Engineer: The target is a DUF4258 domain-containing protein: MSKIQKIRQKIIDKDYYISSHAEDEMLDDKLERADIKNAILKGKIVKKFTEDVRGTRYRIEGTARDDRIIHIICRYREDGSLIIITAYALTEEI

The starting minibinder is: SAQAELARDMRFFIRELQKEIAGAKARRARARRRGAGPQDPEITRLTAQILPNQIHIGRKRAYLAQ

The two are predicted to dock like this:
Amino acid sequence: MSKIQKIRQKIIDKDYYISSHAEDEMLDDKLERADIKNAILKGKIVKKFTEDVRGTRYRIEGTARDDRIIHIICRYREDGSLIIITAYALTEEI
Amino acid sequence: SAQAELARDMRFFIRELQKEIAGAKARRARARRRGAGPQDPEITRLTAQILPNQIHIGRKRAYLAQ
């Protein structure tokens, strides 16, 4: 499986967590978990961050259910689960 | 701890966003030296990268200050 397909599988399997920072950002940007899932399931990896010994982080670009473009940064935890570190809209909802 | 790991994630990502801002600013300066005006699509695209990254550095710094 590709990198994005493996990440999508973690979402499908509910083997992921949203960090407290990402939850705060979601409140600020009026994003719900369904928006995060939509963006990962339909989006693409636009950047890999490989310079941390704790593993690769991925920036995913996708859309919320209202078509706002959102960025999600995630990594794997030691136990193999996914953690969403940050999630935000590139344009604020009016 | 989970809090300590998240704080390290925030510091790492601040550095990565700073690198992205620096790169975008350098590319924008080169385009301007080649005569690109303020409405040039490359100037507009690069500016659109810089501002959100600055905003999200601020959010991460605010998280770290808590």
């Amino acid at each position: 499986m590709s990198k994005i397909q493996k990440i999508r599988q973690k979402i499908i399997d509910k083997d992921y967590y949203i960090s407290s920072h990402a939850e705060d950002e979601m409140l600020d940007d009026k994003l719900e978990r369904a928006d995060i899932k939509n963006a990962i399931l339909k989006g693409k990896i636009v950047k890999k961050f490989t310079e941390d010994v704790r593993g690769t982080r991925y920036r995913i670009e996708g859309t919320a259910r209202d078509d706002r473009i959102i960025h999600i940064i995630c990594r794997y935890r030691e136990d193999g689960s996914l953690i969403i570190i940050t999630a935000y809209a590139l344009t604020e909802e009016i | 701890s989970a809090q300590a790991e998240l704080a390290r994630d925030m510091r790492f990502f601040i550095r990565e966003l700073q690198k992205e801002i620096a790169g975008a600013k350098a590319r924008r300066a080169r385009a301007r030296r080649r005569g690109a005006g303020p409405q040039d699509p490359e100037i507009t695209r690069l500016t659109a990268q810089i501002l959100p990254n600055q905003i999200h550095i601020g959010r991460k710094r605010a998280y770290l200050a808590q």

All structures and binding outcomes here are computed predictions, not laboratory measurements.

Is M10L predicted to harm or help the complex?

Analyst: To help, by a large margin. On binder helix 1, Leu10 rests against target His21 as methionine did, while binder Tyr63 gains a hydrogen bond to target Ser20. The less flexible leucine may hold this patch in a better fit. This variant becomes the parent.

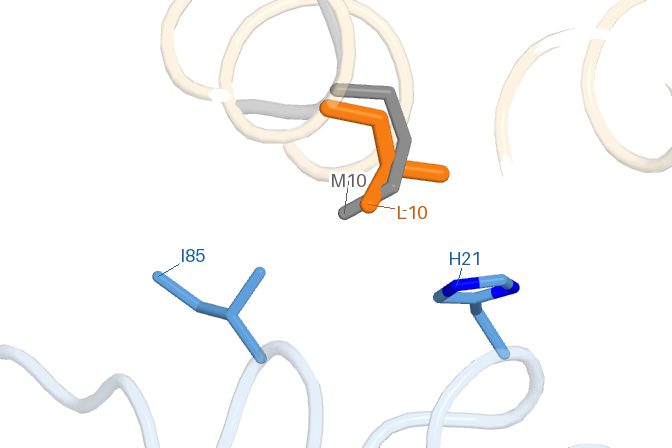
M10L near target His21 and Ile85, with the old side chain gray, the new one orange and target residues blue. Throughout, dashed lines are the polar contacts of just the one model drawn; the text goes by what most predictions agree on, which may be fewer bonds.

Engineer: With L6M+E20D+Y63A, would you expect a stronger or weaker binder?

Analyst: Much weaker, with no reliable placement on the target. In the parent, Leu6 meets target Ser19, Glu20 pairs with target Lys47 and Arg59, and Tyr63 engages target Ser20 and His21. Any of the changes could contribute, and none is kept.

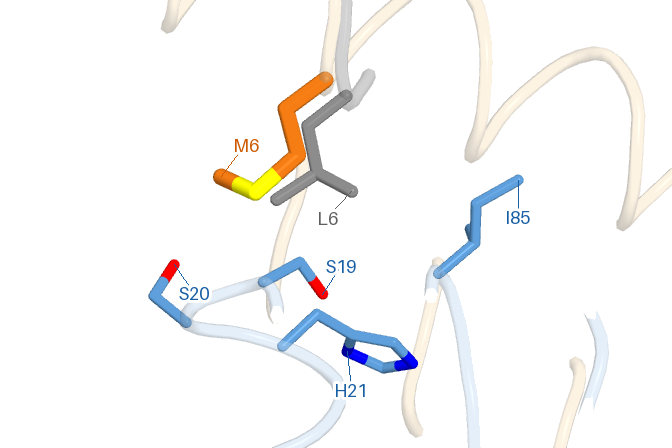
L6M near target Ser19, Ser20, His21 and Ile85.

Engineer: Is K60L a predicted improvement over the parent?

Analyst: No, a large step backward. Lys60, on binder helix 2, hydrogen-bonds to target His21 and Thr86 and forms a salt bridge with target Glu25. Leucine retains only the packing against His21, suggesting that a purely hydrophobic side chain suits this polar site poorly. Lys60 stays.

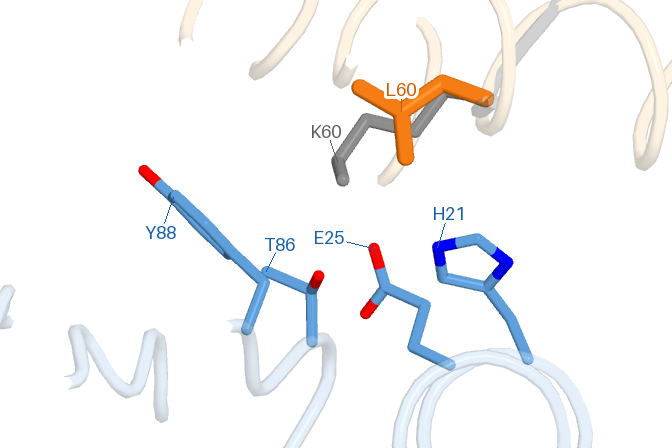
K60L near target His21, Glu25, Thr86 and Tyr88.

Engineer: Should the binder bind better or worse after R8Q?

Analyst: Neither; predicted binding is similar. Binder Arg8 sits near another positive charge, target Arg54. Glutamine replaces that pairing with a backbone hydrogen bond, and binder Asp9 gains a salt bridge to the same arginine. These favorable-looking contacts bring no clear benefit, so the parent stands.

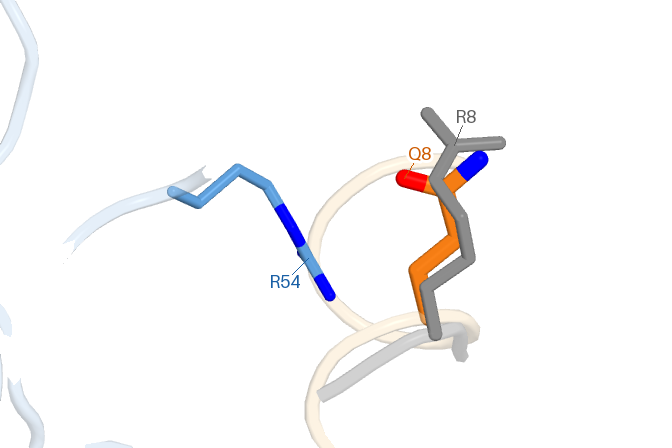
R8Q beside target Arg54.

Engineer: Is P52T+I55R+H56L harmful or helpful in the prediction?

Analyst: Helpful, and it becomes the parent. All three lie on binder helix 2. Thr52, like proline, only grazes target Leu90. Arg55 hydrogen-bonds to the backbone of target Ala89, whereas isoleucine had no steady partner. Leu56 takes over histidine's packing against target Tyr88, and binder Arg59 gains a salt bridge to target Glu25. Added polar contacts or more hydrophobic packing could be responsible, but their effects cannot be separated.

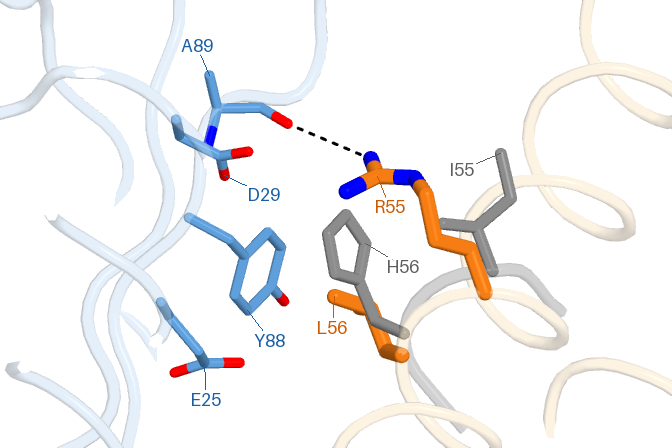
H56L and I55R near target Glu25, Asp29, Tyr88 and Ala89.

Engineer: If L6R were made, would you expect stronger or weaker binding?

Analyst: Much weaker. Binder Leu6 sits against target Ser19, while arginine only brushes Ser19 and Ser20. Binder Asp9 also loses packing against target Arg75, and binder Arg59 its bridge to target Glu25. A long, charged side chain probably fits badly here, so Leu6 stays.

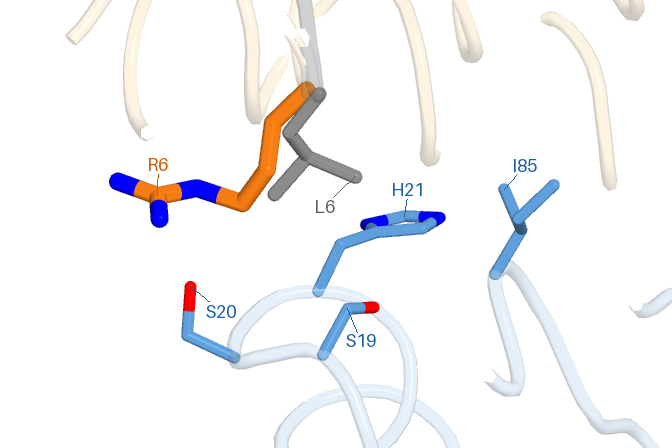
L6R near target Ser19, Ser20, His21 and Ile85.

Engineer: Does Y63Q improve on the parent's predicted binding?

Analyst: No, it's a step backward. Binder Gln63 still touches target His21 but lacks tyrosine's hydrogen bond to target Ser20, and binder Leu6 shifts from target Ser19 to His21. Glutamine may subtly change how this patch sits. The parent stands.

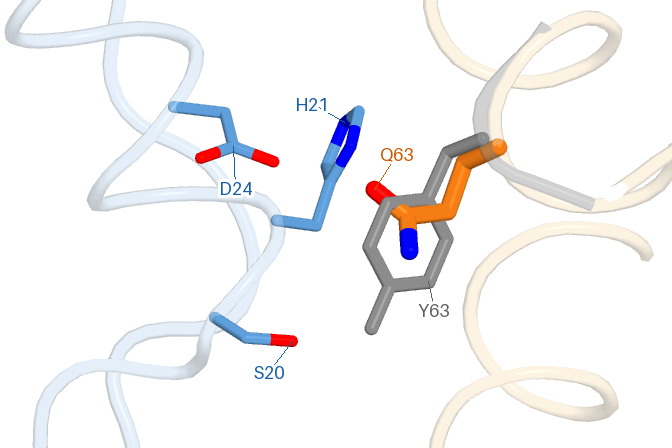
Y63Q near target Ser20, His21 and Asp24.

Engineer: Would predicted binding be better or worse after E16Y?

Analyst: Neither, it should be similar. Binder Glu16 lies against target Phe49, near the like-charged Glu51. Tyrosine keeps Phe49, adds packing against target Lys47 and hydrogen-bonds to target Arg59. However, binder Phe12 loses contact with target Asp52 and Arg57, and binder Lys19 its bridge to Glu51. The gains and losses may cancel, and the change is dropped.

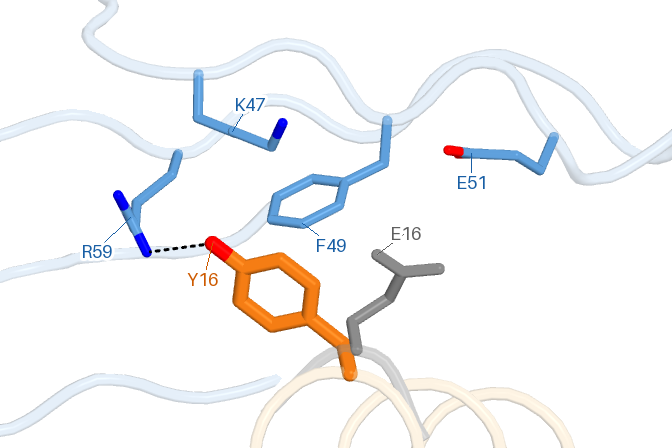
E16Y near target Lys47, Phe49, Glu51 and Arg59.

Engineer: Is E16A expected to harm or help?

Analyst: Neither; it is roughly neutral. Even alanine reaches target Phe49, and removing the negative charge near target Glu51 brings no evident gain. Binder position 16 appears tolerant, and the parent keeps glutamate.

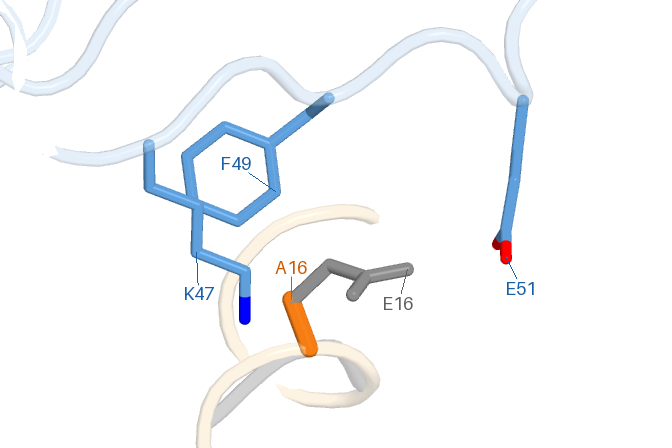
E16A near target Lys47, Phe49 and Glu51.

Engineer: Would you predict a stronger or weaker binder from D9K+F12S+Y63V?

Analyst: Far weaker, without a dependable bound structure. The parent's Asp9 pairs with target Arg54, Arg57 and Arg75, so lysine would plausibly be repelled. But the variant also removes binder Phe12's ring from target Phe49, Asp52 and Arg57, and binder Tyr63's from target His21, so the cause is not isolated. The parent stands.

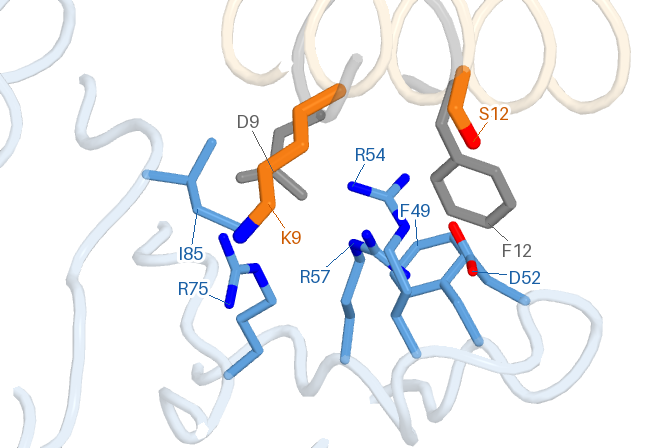
D9K and F12S, laid onto the parent's pose, near target Phe49, Asp52, Arg54, Arg57 and Arg75.

Engineer: Is D9F an improvement in the prediction?

Analyst: No, it falls behind the parent. Binder Phe9 packs against target Arg57, Ile73 and Ile85 but gives up aspartate's salt bridges, while binder Leu6 and Phe12 lose contacts. Hydrophobic packing seems an inadequate substitute for charge pairing here. Asp9 stays.

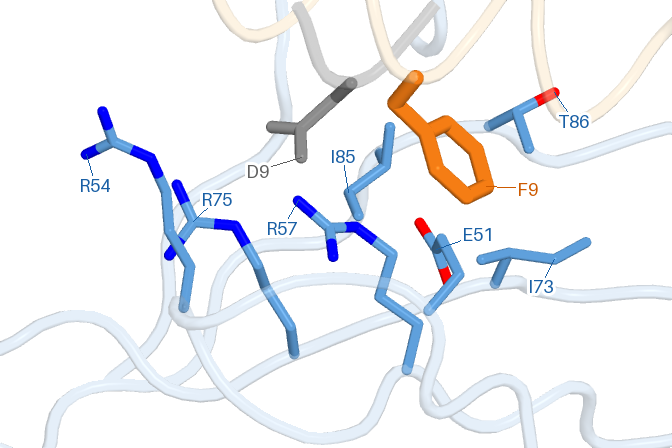
D9F near target Arg54, Arg57, Ile73, Arg75 and Ile85.

Engineer: Should binding be better or worse after D9E+F12E+R55M?

Analyst: Worse, by the prediction. Binder Glu9 keeps the charge but bridges only to target Arg75. Binder Glu12 trades aromatic packing for a bridge to target Arg54, while approaching the negative target Asp52. Binder Met55 loses the hydrogen bond to target Ala89. Each is a plausible cost, and none of the changes is kept.

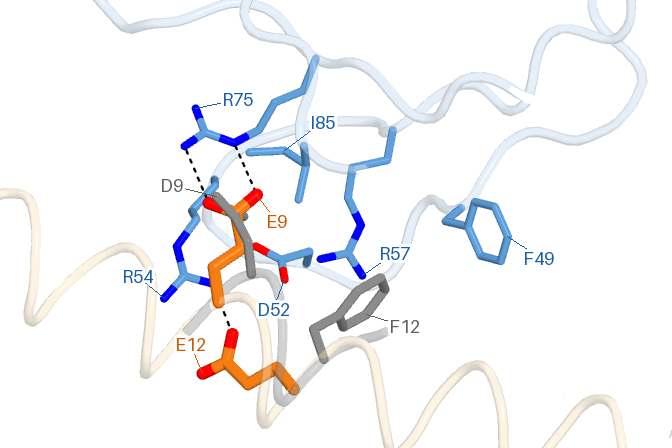
D9E and F12E near target Phe49, Asp52, Arg54, Arg57 and Arg75.

Engineer: Is F13L harmful or helpful to the modelled complex?

Analyst: Helpful. On binder helix 1, Phe13 touches target Phe49 and Ile73, whereas leucine touches only Ile73. The contacts alone don't explain the gain, though a smaller hydrophobic side chain may fit more easily against these strands. This variant becomes the parent.

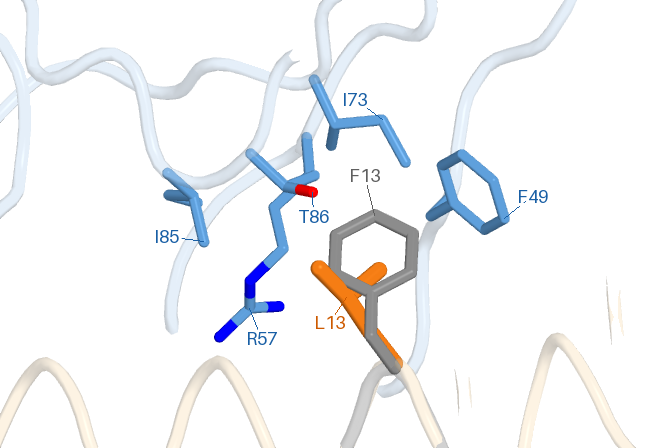
F13L near target Phe49, Arg57, Ile73, Ile85 and Thr86.

Engineer: With D9Q+E16Y+Y63Q, is the expected binding stronger or weaker?

Analyst: Much weaker, and no trustworthy complex emerges. Neutral Gln9 cannot replace binder Asp9's salt bridges to target Arg57 and Arg75. On the previous parent, Y63Q alone hurt and E16Y was neutral, so the changes at 9 and 63 are the likelier causes. The parent stands.

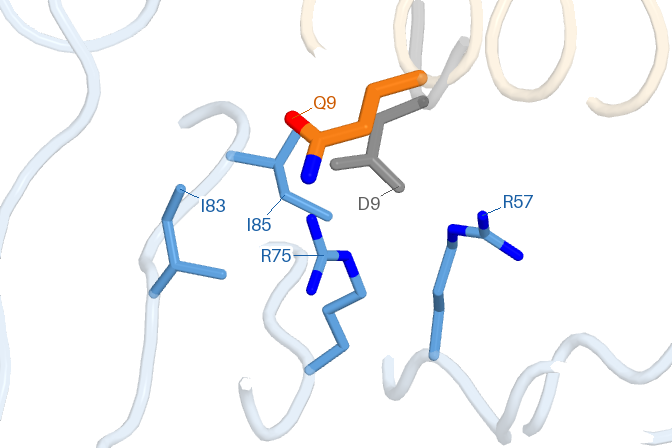
D9Q, laid onto the parent's pose, near target Arg57, Arg75, Ile83 and Ile85.

Engineer: Is L6I+E16L+K60E a predicted improvement?

Analyst: No, a large step backward. Binder Ile6 and Leu16 preserve contact with target Ser19 and Phe49, respectively. Binder Glu60, however, only skims target His21 and Thr86 and loses the bridge to target Glu25. Placing an acid near that glutamate is the likeliest problem, consistent with K60L, though not isolated here. Nothing carries forward.

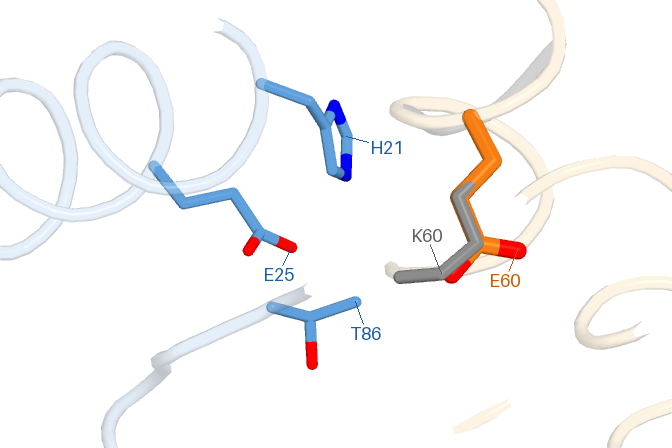
K60E near target His21, Glu25 and Thr86.

Engineer: Would you expect better or worse binding after Y63A?

Analyst: Neither, it should be similar. Binder Ala63 loses target Ser20 but still meets target His21, which binder Leu6 now touches too. Tyrosine's ring and hydrogen bond therefore seem dispensable in this parent, and losing them cannot by itself explain why glutamine hurt the previous one. Tyr63 stays.

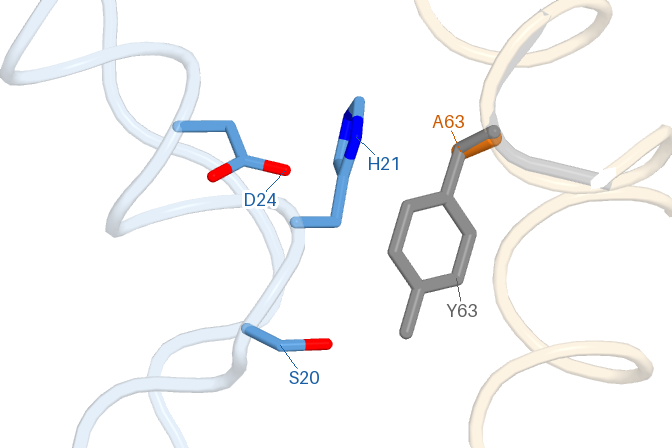
Y63A near target Ser20, His21 and Asp24.

Engineer: Is Q66N predicted to be harmful or helpful?

Analyst: Neither; roughly neutral. Gln66, at the binder's tail, hardly reaches target Asp24, and the shorter asparagine has no steady contact. There is probably little to lose, and the parent stands.

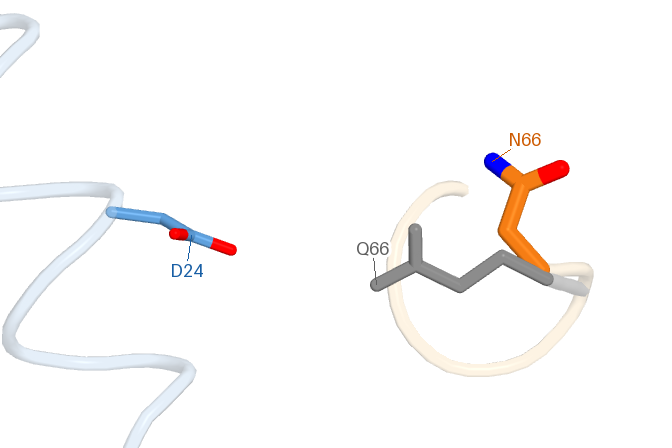
Q66N near target Asp24.

Engineer: Would E5L+R15L+L17G give a stronger or weaker binder?

Analyst: Neither; predicted binding is comparable. On binder helix 1, Leu5 gives up glutamate's bridge to target Arg75, position 15 has no steady partner either way, and Gly17 loses a glancing contact with target Arg59. Binder Lys60 also loses its hydrogen bonds and salt bridge, so the contacts don't explain the unchanged outcome. The parent is kept.

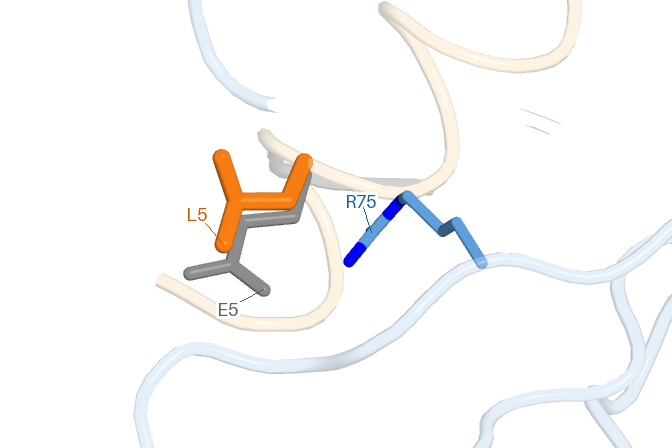
E5L beside target Arg75.

Engineer: Which design ranks best overall?

Analyst: The one carrying M10L+F13L+P52T+I55R+H56L, predicted to bind far better than the start, with a confidently modelled interface: SAQAELARDLRFLIRELQKEIAGAKARRARARRRGAGPQDPEITRLTAQILTNQRLIGRKRAYLAQ

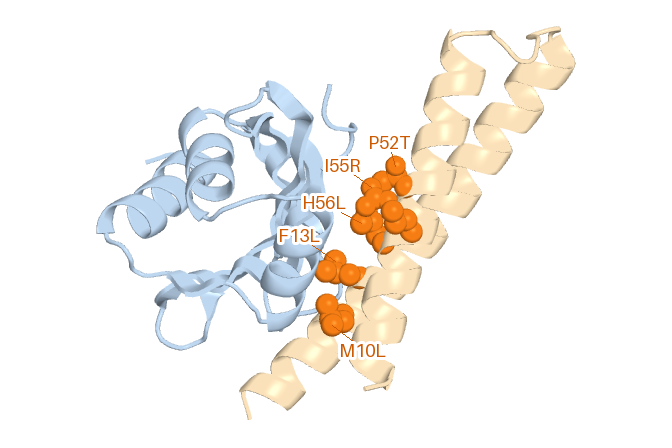
The final complex, with the target pale blue, the binder pale orange and side chains differing from the start as orange spheres.

Engineer: What does this target want from a binder?

Analyst: On binder helix 1, the predictions favor Asp9 facing target Arg57 and Arg75, surrounded by leucines: Leu6 against target Ser19, Leu10 against His21 and Leu13 against Ile73. Binder Phe12 covers target Phe49, and binder Glu20 pairs with target Lys47 and Arg59, though neither is varied alone.

On helix 2, they favor Lys60 among target His21, Glu25 and Thr86, even if its individual bonds are not always needed. They also favor, as a group with Thr52, Arg55 reaching target Ala89 and Asp29 and Leu56 against target Tyr88. Binder positions 8, 16 and 66 tolerate the single changes tried, while 63 accepts alanine in the best design but fares worse with glutamine in an earlier one.

The predictions argue against arginine at binder position 6, leucine or an acid at 60, and replacing Asp9, even with a residue that adds hydrophobic packing.